# Side-chain swaps in a nanobody against ribosomal protein uL24

A phenylalanine on a strand of the target lies among four side chains of the starting nanobody, in a site otherwise rich in lysine and arginine. The target is the large ribosomal subunit protein uL24 from Thermomicrobium roseum.

Target sequence: MAEKIVTGDEVIVIRGKDRGARGRVRQNLPREDRVIVEGVNIVKKHQRAIPGVRQAGIIEMEAPIHVSKVMLICPHCGKPTRVGFRFTETGEKVRYCKKCQQVIEKPALHRRTK

Starting nanobody (VHH, 118 residues): QVQLQESGGGLVQAGGSLRLSCAGSGRTIDIEIMAWFRQAPGKEREFVSSIVWDSGETVYRDSVKGRFTIARDNAANAVYLQMNSLKPEDTAVYYCAAQDDDTTREYWGQGTQVTVSS

Here is the predicted structure of the unmutated complex.
Amino acid sequence: MAEKIVTGDEVIVIRGKDRGARGRVRQNLPREDRVIVEGVNIVKKHQRAIPGVRQAGIIEMEAPIHVSKVMLICPHCGKPTRVGFRFTETGEKVRYCKKCQQVIEKPALHRRTK
Amino acid sequence: QVQLQESGGGLVQAGGSLRLSCAGSGRTIDIEIMAWFRQAPGKEREFVSSIVWDSGETVYRDSVKGRFTIARDNAANAVYLQMNSLKPEDTAVYYCAAQDDDTTREYWGQGTQVTVSS
């Protein structure tokens, strides 16, 4: 089943403590209906030392957030939108913006950010 | 539960025409898109045509453009495929598919056989 929000998408939080925040989806967790969004749902985690790798400490990281709390920002019209599906002439299922009707391409992979 | 039913398949001579129909039964869904696919023996299922429900925008695979026409009937929640100038290569089981706007769930019919003899 195709997902409406995928890694690399720009989203806005529409509900909860981070309402109004914008960020890029860092990771999609489709089996849980959750996503990890850069800068959103920050929690503190005690990280144990690993000799030769890292020191012990407290780090901040983005925790998963349910997809119902976010909405995709269309890369073409710039508006938060519901996402639909359609087929190309070759039979590929693609996402489209329900507001401007343009195809929403999968974002290009970039270097990861923390 | 939504059930899709295809009809209109059969045996036809090359150059002939058939009109396939697909209608849903059961509970009402918000249809986002309906599409036709086909599968010939020993081949993968392939896309034929689709129609976006709200806009009426249509898409066809290249090999059927100008010969096949997809149309919708909003009141009946039904889709049709008019197939003209049929060729033996169009021989396949034709499947109707629909996607619910809200749930993204896909629904498929059982298929209808189309056989085009030379």

Every structure and every change in binding here is computed, not measured. Numbering runs sequentially along each chain and follows no antibody scheme. Each trial alters the running best, initially the starting nanobody, and its swaps are carried forward only where stated.

Trial 1. D101→W + D102→E changes two acids in the binder's CDR3 loop. D101 forms salt bridges with target R82 and K98 and a backbone hydrogen bond to target K4, while D102 only grazes R82. The variant is predicted to perform worse than the running best. It has no reliable pose, but trading a well-paired charge for a bulky ring is a plausible cause.

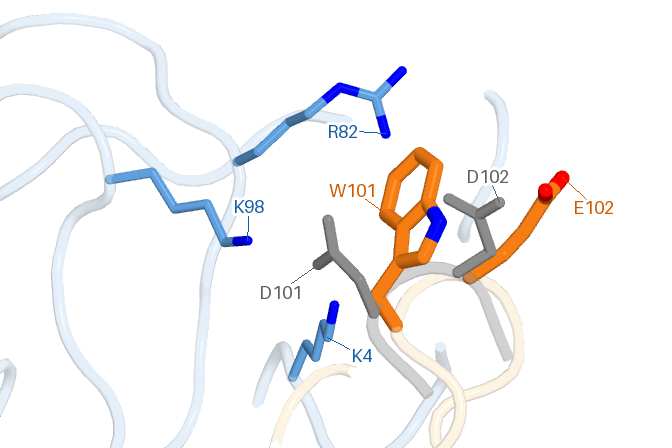
D101→W + D102→E near target K4, R82 and K98, with old side chains gray, new ones orange and target residues blue. Only one of the repeated predictions is pictured each time, with dashes for its possible hydrogen bonds; the description keeps to bonds found in a majority of the models.

Trial 2. E57→K reverses the charge of a CDR2 residue that forms a salt bridge with target R86. Predicted binding is on par with that of the running best. The lysine lies against R86 despite their like charges, which suggests that this salt bridge contributes little, or that packing can replace it.

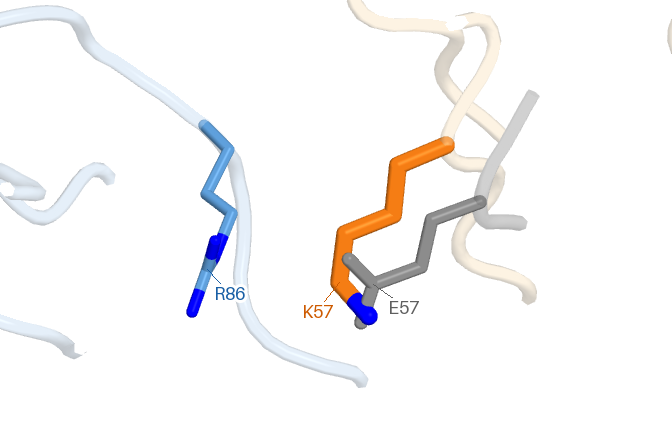
E57→K beside target R86.

Trial 3. V52→Y + Q99→Y introduces two tyrosines. V52 in CDR2 rests against target R86, and Q99 in CDR3 touches target F85 and hydrogen-bonds to target K93. In this binder, the pair is expected to impair binding. The model cannot place the variant with confidence; one or both rings may be too large for the space.

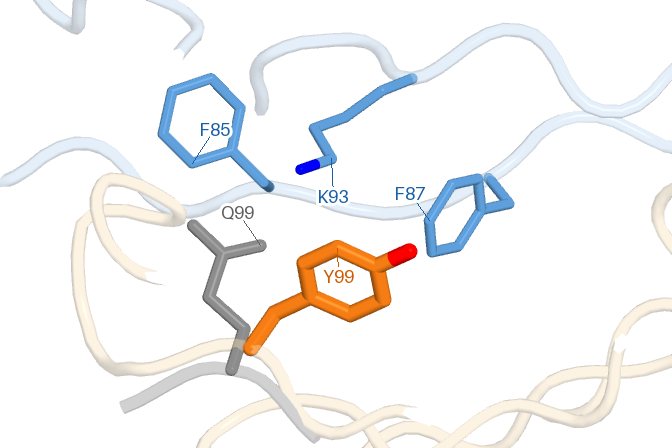
Q99→Y with target F85, F87 and K93, the variant laid onto the earlier design's pose.

Trial 4. Q99→W + R105→I replaces the same glutamine, along with a CDR3 arginine that brushes target M1. The modelled interaction loses strength against the running best. No dependable pose emerges. Both aromatic replacements of Q99 belong to weaker variants, hinting at limited room, though neither is tested alone.

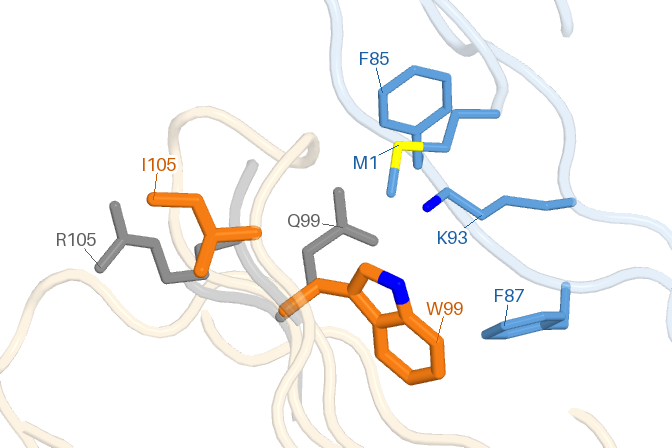
Q99→W + R105→I near target M1, F85, F87 and K93.

Trial 5. E106→Q removes the charge from the CDR3 partner of target K93 while keeping its shape. The variant is predicted to perform about as well as the running best. Its contacts are uncertain, but an amide of the same length might substitute a hydrogen bond for the salt bridge.

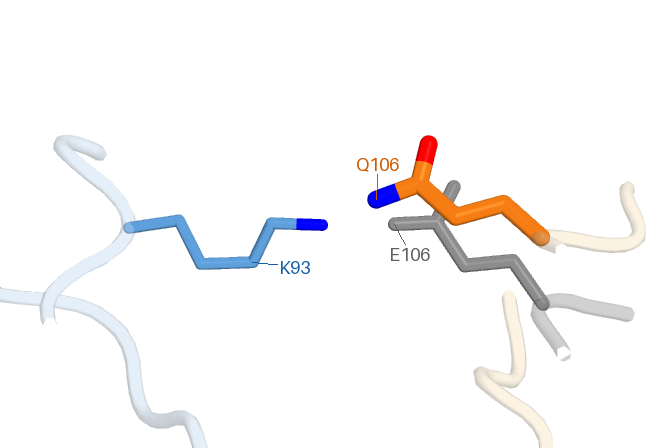
E106→Q beside target K93.

Trial 6. S50→G + T104→D alters a CDR2 serine that touches target F87 and a CDR3 threonine lying against target K4 and F85. Computed binding is weaker than that of the running best. Without a trustworthy pose, the cause stays open: glycine may leave a gap by F87, or aspartate may sit poorly beside the F85 ring.

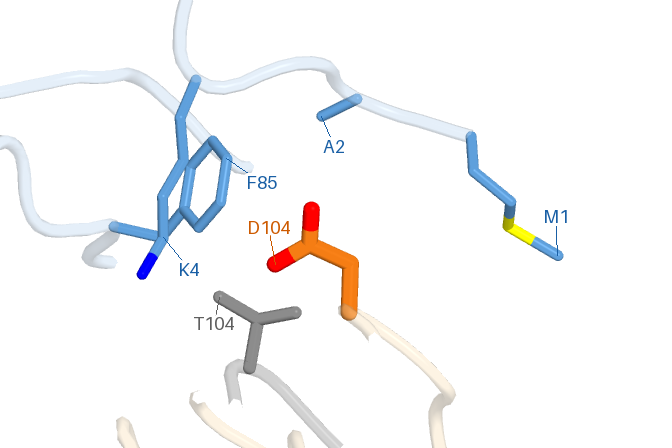
T104→D among target M1, A2, K4 and F85.

Trial 7. E106→T puts a short, branched residue in place of the glutamate paired with target K93. The swap is predicted to impair binding. The variant's placement is unresolved, but since neutral glutamine is tolerated here, lost reach or added branching is a likelier cause than lost charge alone.

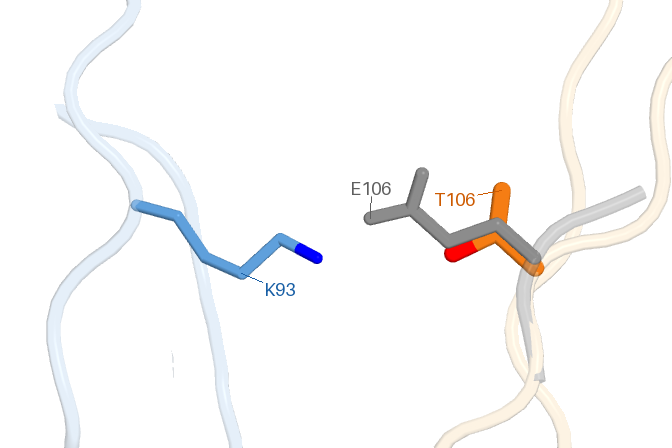
E106→T beside target K93.

Trial 8. E32→D shortens a CDR1 acid that touches target G84 and F85, hydrogen-bonds to the F85 backbone and forms a salt bridge with target K98. The predicted interaction gains a great deal of strength, and this variant becomes the running best. D32 keeps the G84 contact and the hydrogen bond but gives up the salt bridge, and neither it nor binder Q99 now packs against F85. These losses do not explain the gain. Perhaps the shorter, less flexible side chain holds the backbone bond at a lower entropic cost.

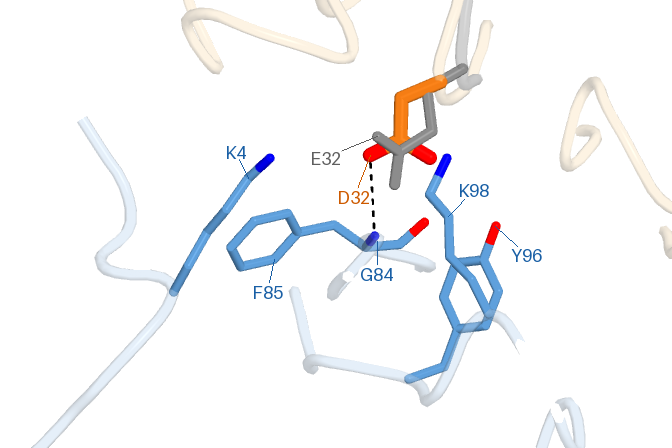
E32→D with target K4, G84, F85, Y96 and K98.

Trial 9. E57→D + T104→R shortens the acid paired with target R86 and enlarges the threonine resting on target K4. The variant is predicted to fare worse than the running best. D57 scarcely reaches R86. R104 keeps the K4 contact, hydrogen-bonds to the backbone of target A2 and forms a salt bridge with target D33. Those additions may be outweighed by placing a positive charge beside K4, or by the loosened contact with R86.

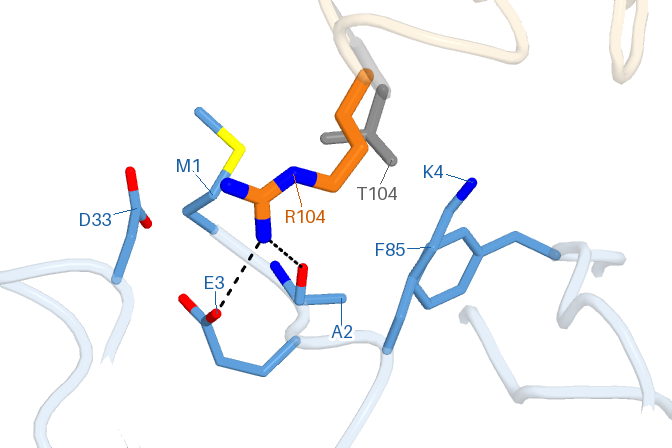
T104→R among target M1, A2, E3, K4, D33 and F85.

Trial 10. I33→F + T104→D changes a CDR1 isoleucine that touches target R86 and F87, together with the threonine on target K4. Modelled binding is on par with that of the running best. F33 lies against target F85, F87 and K93, and D104 forms a salt bridge with K4. Binder D32 also gains bonds to target Y96 and K98. The richer contacts bring no net benefit, possibly because stripping water from the new aspartate offsets them.

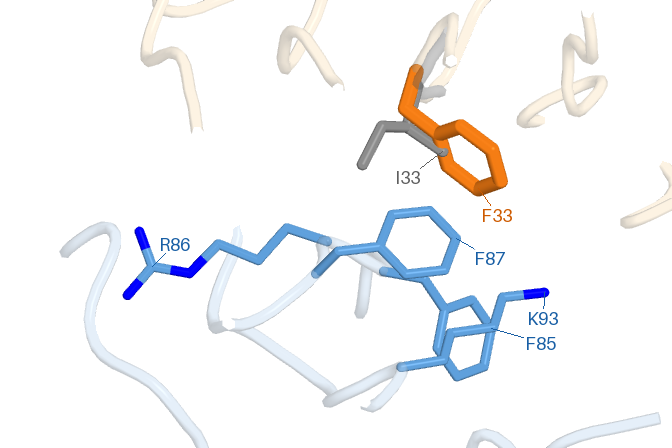
I33→F with target F85, R86, F87 and K93.

Trial 11. D102→P + T104→D alters two CDR3 residues at target K4, the first grazing it and the second resting on it. Together they are predicted to impair binding severely. No reliable pose is found. Since D104 appears in the neutral variant of trial 10, suspicion leans toward proline, which restricts the backbone and could distort the loop.

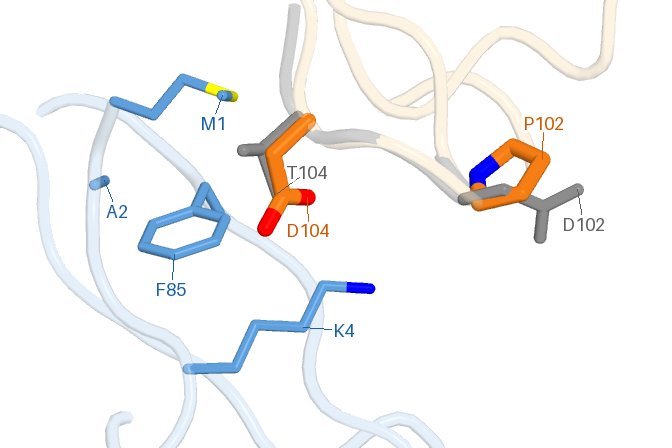
D102→P + T104→D near target M1, A2, K4 and F85, the variant laid onto the earlier design's pose.

Trial 12. E57→D + D101→T changes the binder's salt-bridge partners for target R86 and K98, respectively. The computed interaction loses much of its strength against the running best. D57 makes no steady contact, T101 retains only the backbone bond to target K4, and binder T104 comes away from K4. Binder D32 picks up K98, apparently without compensating. Losing the acid at 101 probably matters, although the shortened residue 57 may share the blame.

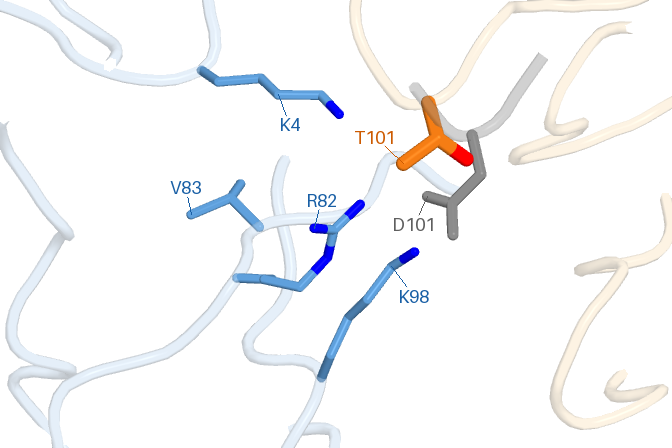
D101→T with target K4, R82, V83 and K98.

Trial 13. D32→N neutralizes the aspartate that touches target G84 and bonds to the backbone of target F85. The variant is predicted to perform far worse than the running best. N32 keeps the hydrogen bond but loses G84, while binder Q99 trades its bond to target K93 for contact with F85. Because size barely changes, this single swap points to charge: a carboxylate accepts hydrogen bonds more strongly and complements the basic surroundings.

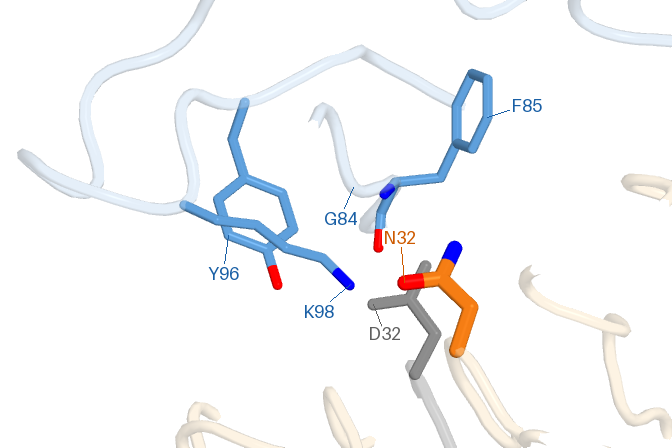
D32→N with target G84, F85, Y96 and K98.

Trial 14. T103→Q + E106→R replaces a CDR3 threonine that skims target M1 and the glutamate paired with target K93. Predicted binding is far weaker than that of the running best. The pose is uncertain, but repulsion between R106 and K93 is a reasonable guess, with the role of Q103 unknown.

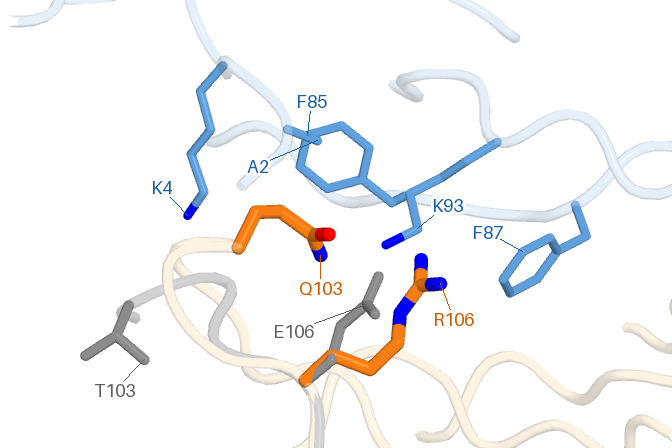
T103→Q + E106→R near target A2, K4, F85, F87 and K93, the variant laid onto the earlier design's pose.

Trial 15. I33→Y + T104→V changes the isoleucine on target R86 and F87 and the threonine on target K4. The pair is predicted to improve binding, and both swaps enter the running best. Y33 contacts target F85, F87 and K93, as phenylalanine does in trial 10, and adds a hydrogen bond to K93. V104, with a methyl in place of threonine's hydroxyl, touches target A2, K4 and F85. Both plausibly improve the fit around F85, and their contributions cannot be separated.

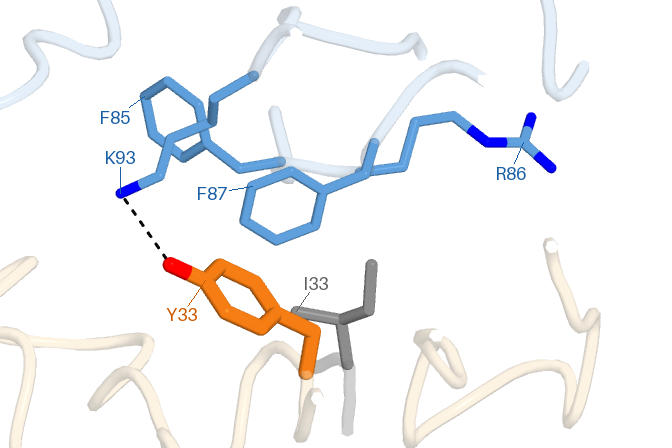
I33→Y with target F85, R86, F87 and K93.

Trial 16. D32→E + E57→Y lengthens the acid bonded to the backbone of target F85 and puts a ring in place of the acid paired with target R86. The modelled interaction gains strength over the running best, and both swaps are kept. E32 leaves the backbone bond, touches target G84 and Y96, hydrogen-bonds to Y96 and forms a salt bridge with target K98. Y57 lies against R86, a common arrangement for an aromatic ring and an arginine. This undoes the swap of trial 8, so either the preferred length at 32 depends on neighbours such as binder Y33, or Y57 supplies the gain.

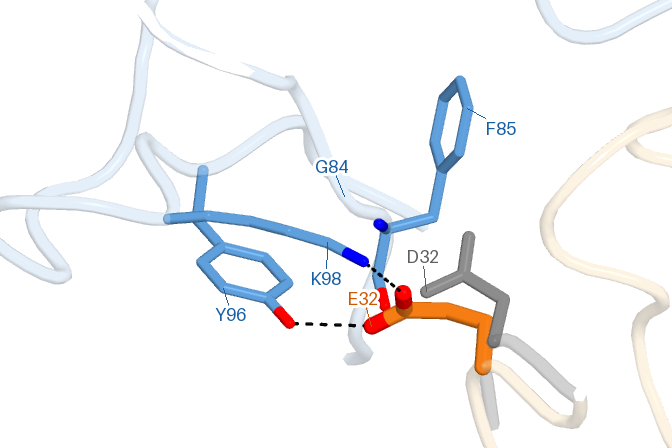
D32→E with target G84, F85, Y96 and K98.

Trial 17. E32→D + S50→F shortens the acid engaging target G84, Y96 and K98 and enlarges the serine against target F87. The variant is expected to perform far worse than the running best. It cannot be placed reliably. Aspartate at 32 serves well in earlier designs, so crowding of F87 by the new ring is the likelier cause.

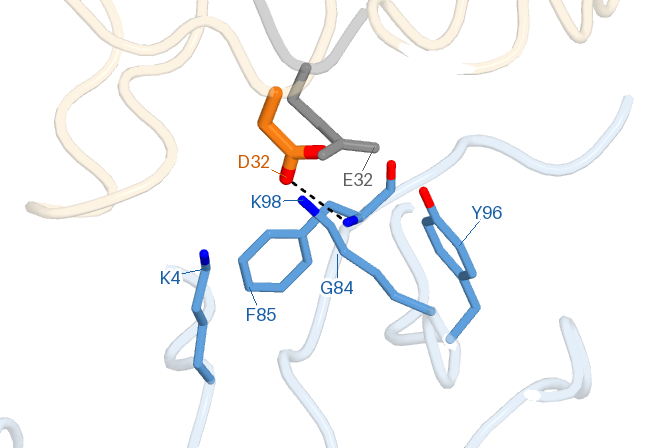
E32→D with target K4, G84, F85, Y96 and K98.

Trial 18. V59→L + D101→Q changes a CDR2 valine lying along target F87, T88 and E89, and the aspartate that now forms salt bridges with target K4 and K98. Computed binding is weaker than that of the running best. L59 keeps the same partners, while Q101 retains the backbone bond to K4 and offers K98 only a hydrogen bond. Elsewhere, binder D54 pairs with K98 and binder E32 loses its packing against target Y96. The missing charge at 101 seems the more probable cause, though it is not isolated.

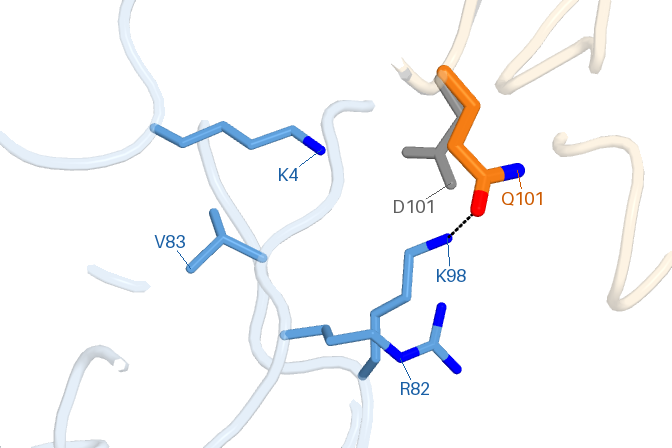
D101→Q with target K4, R82, V83 and K98.

The overall best is the design from trial 16, which is predicted to bind far better than the start and has a confidently modelled interface. With position 32 back at glutamate, its net changes are I33→Y + E57→Y + T104→V.

Final sequence: QVQLQESGGGLVQAGGSLRLSCAGSGRTIDIEYMAWFRQAPGKEREFVSSIVWDSGYTVYRDSVKGRFTIARDNAANAVYLQMNSLKPEDTAVYYCAAQDDDTVREYWGQGTQVTVSS

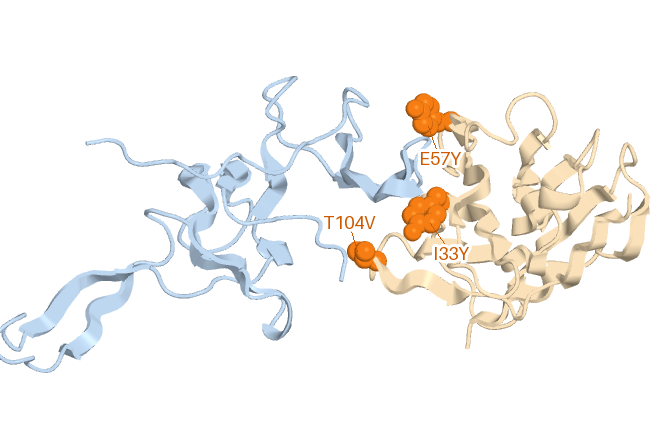
The whole final complex, with the target pale blue, the binder pale orange and side chains that differ from the start as orange spheres.

The predictions favor a binder that covers target F85 and F87 with aromatic and nonpolar side chains. Binder Y33 spans both rings and bonds to target K93, and it is favored together with a small nonpolar valine at 104. The binder's framework residues F37 and F47, never varied, surround F87 along with S50 and V59. Next to target R86, binder position 57 appears to need reach more than a particular charge, and tyrosine fits.

Around this core, the predictions favor acids facing the target's lysines. The clearest case is binder position 32, where the better length may depend on context. Aspartate at 101 also looks valuable, although it is only ever replaced alongside another swap, and position 106 accepts glutamate or glutamine. Single swaps argue against asparagine at 32 and threonine at 106. Paired swaps argue more tentatively against glycine or phenylalanine at 50, large rings at 52 or 99, aspartate at 57, proline at 102 and arginine at 104 or 106.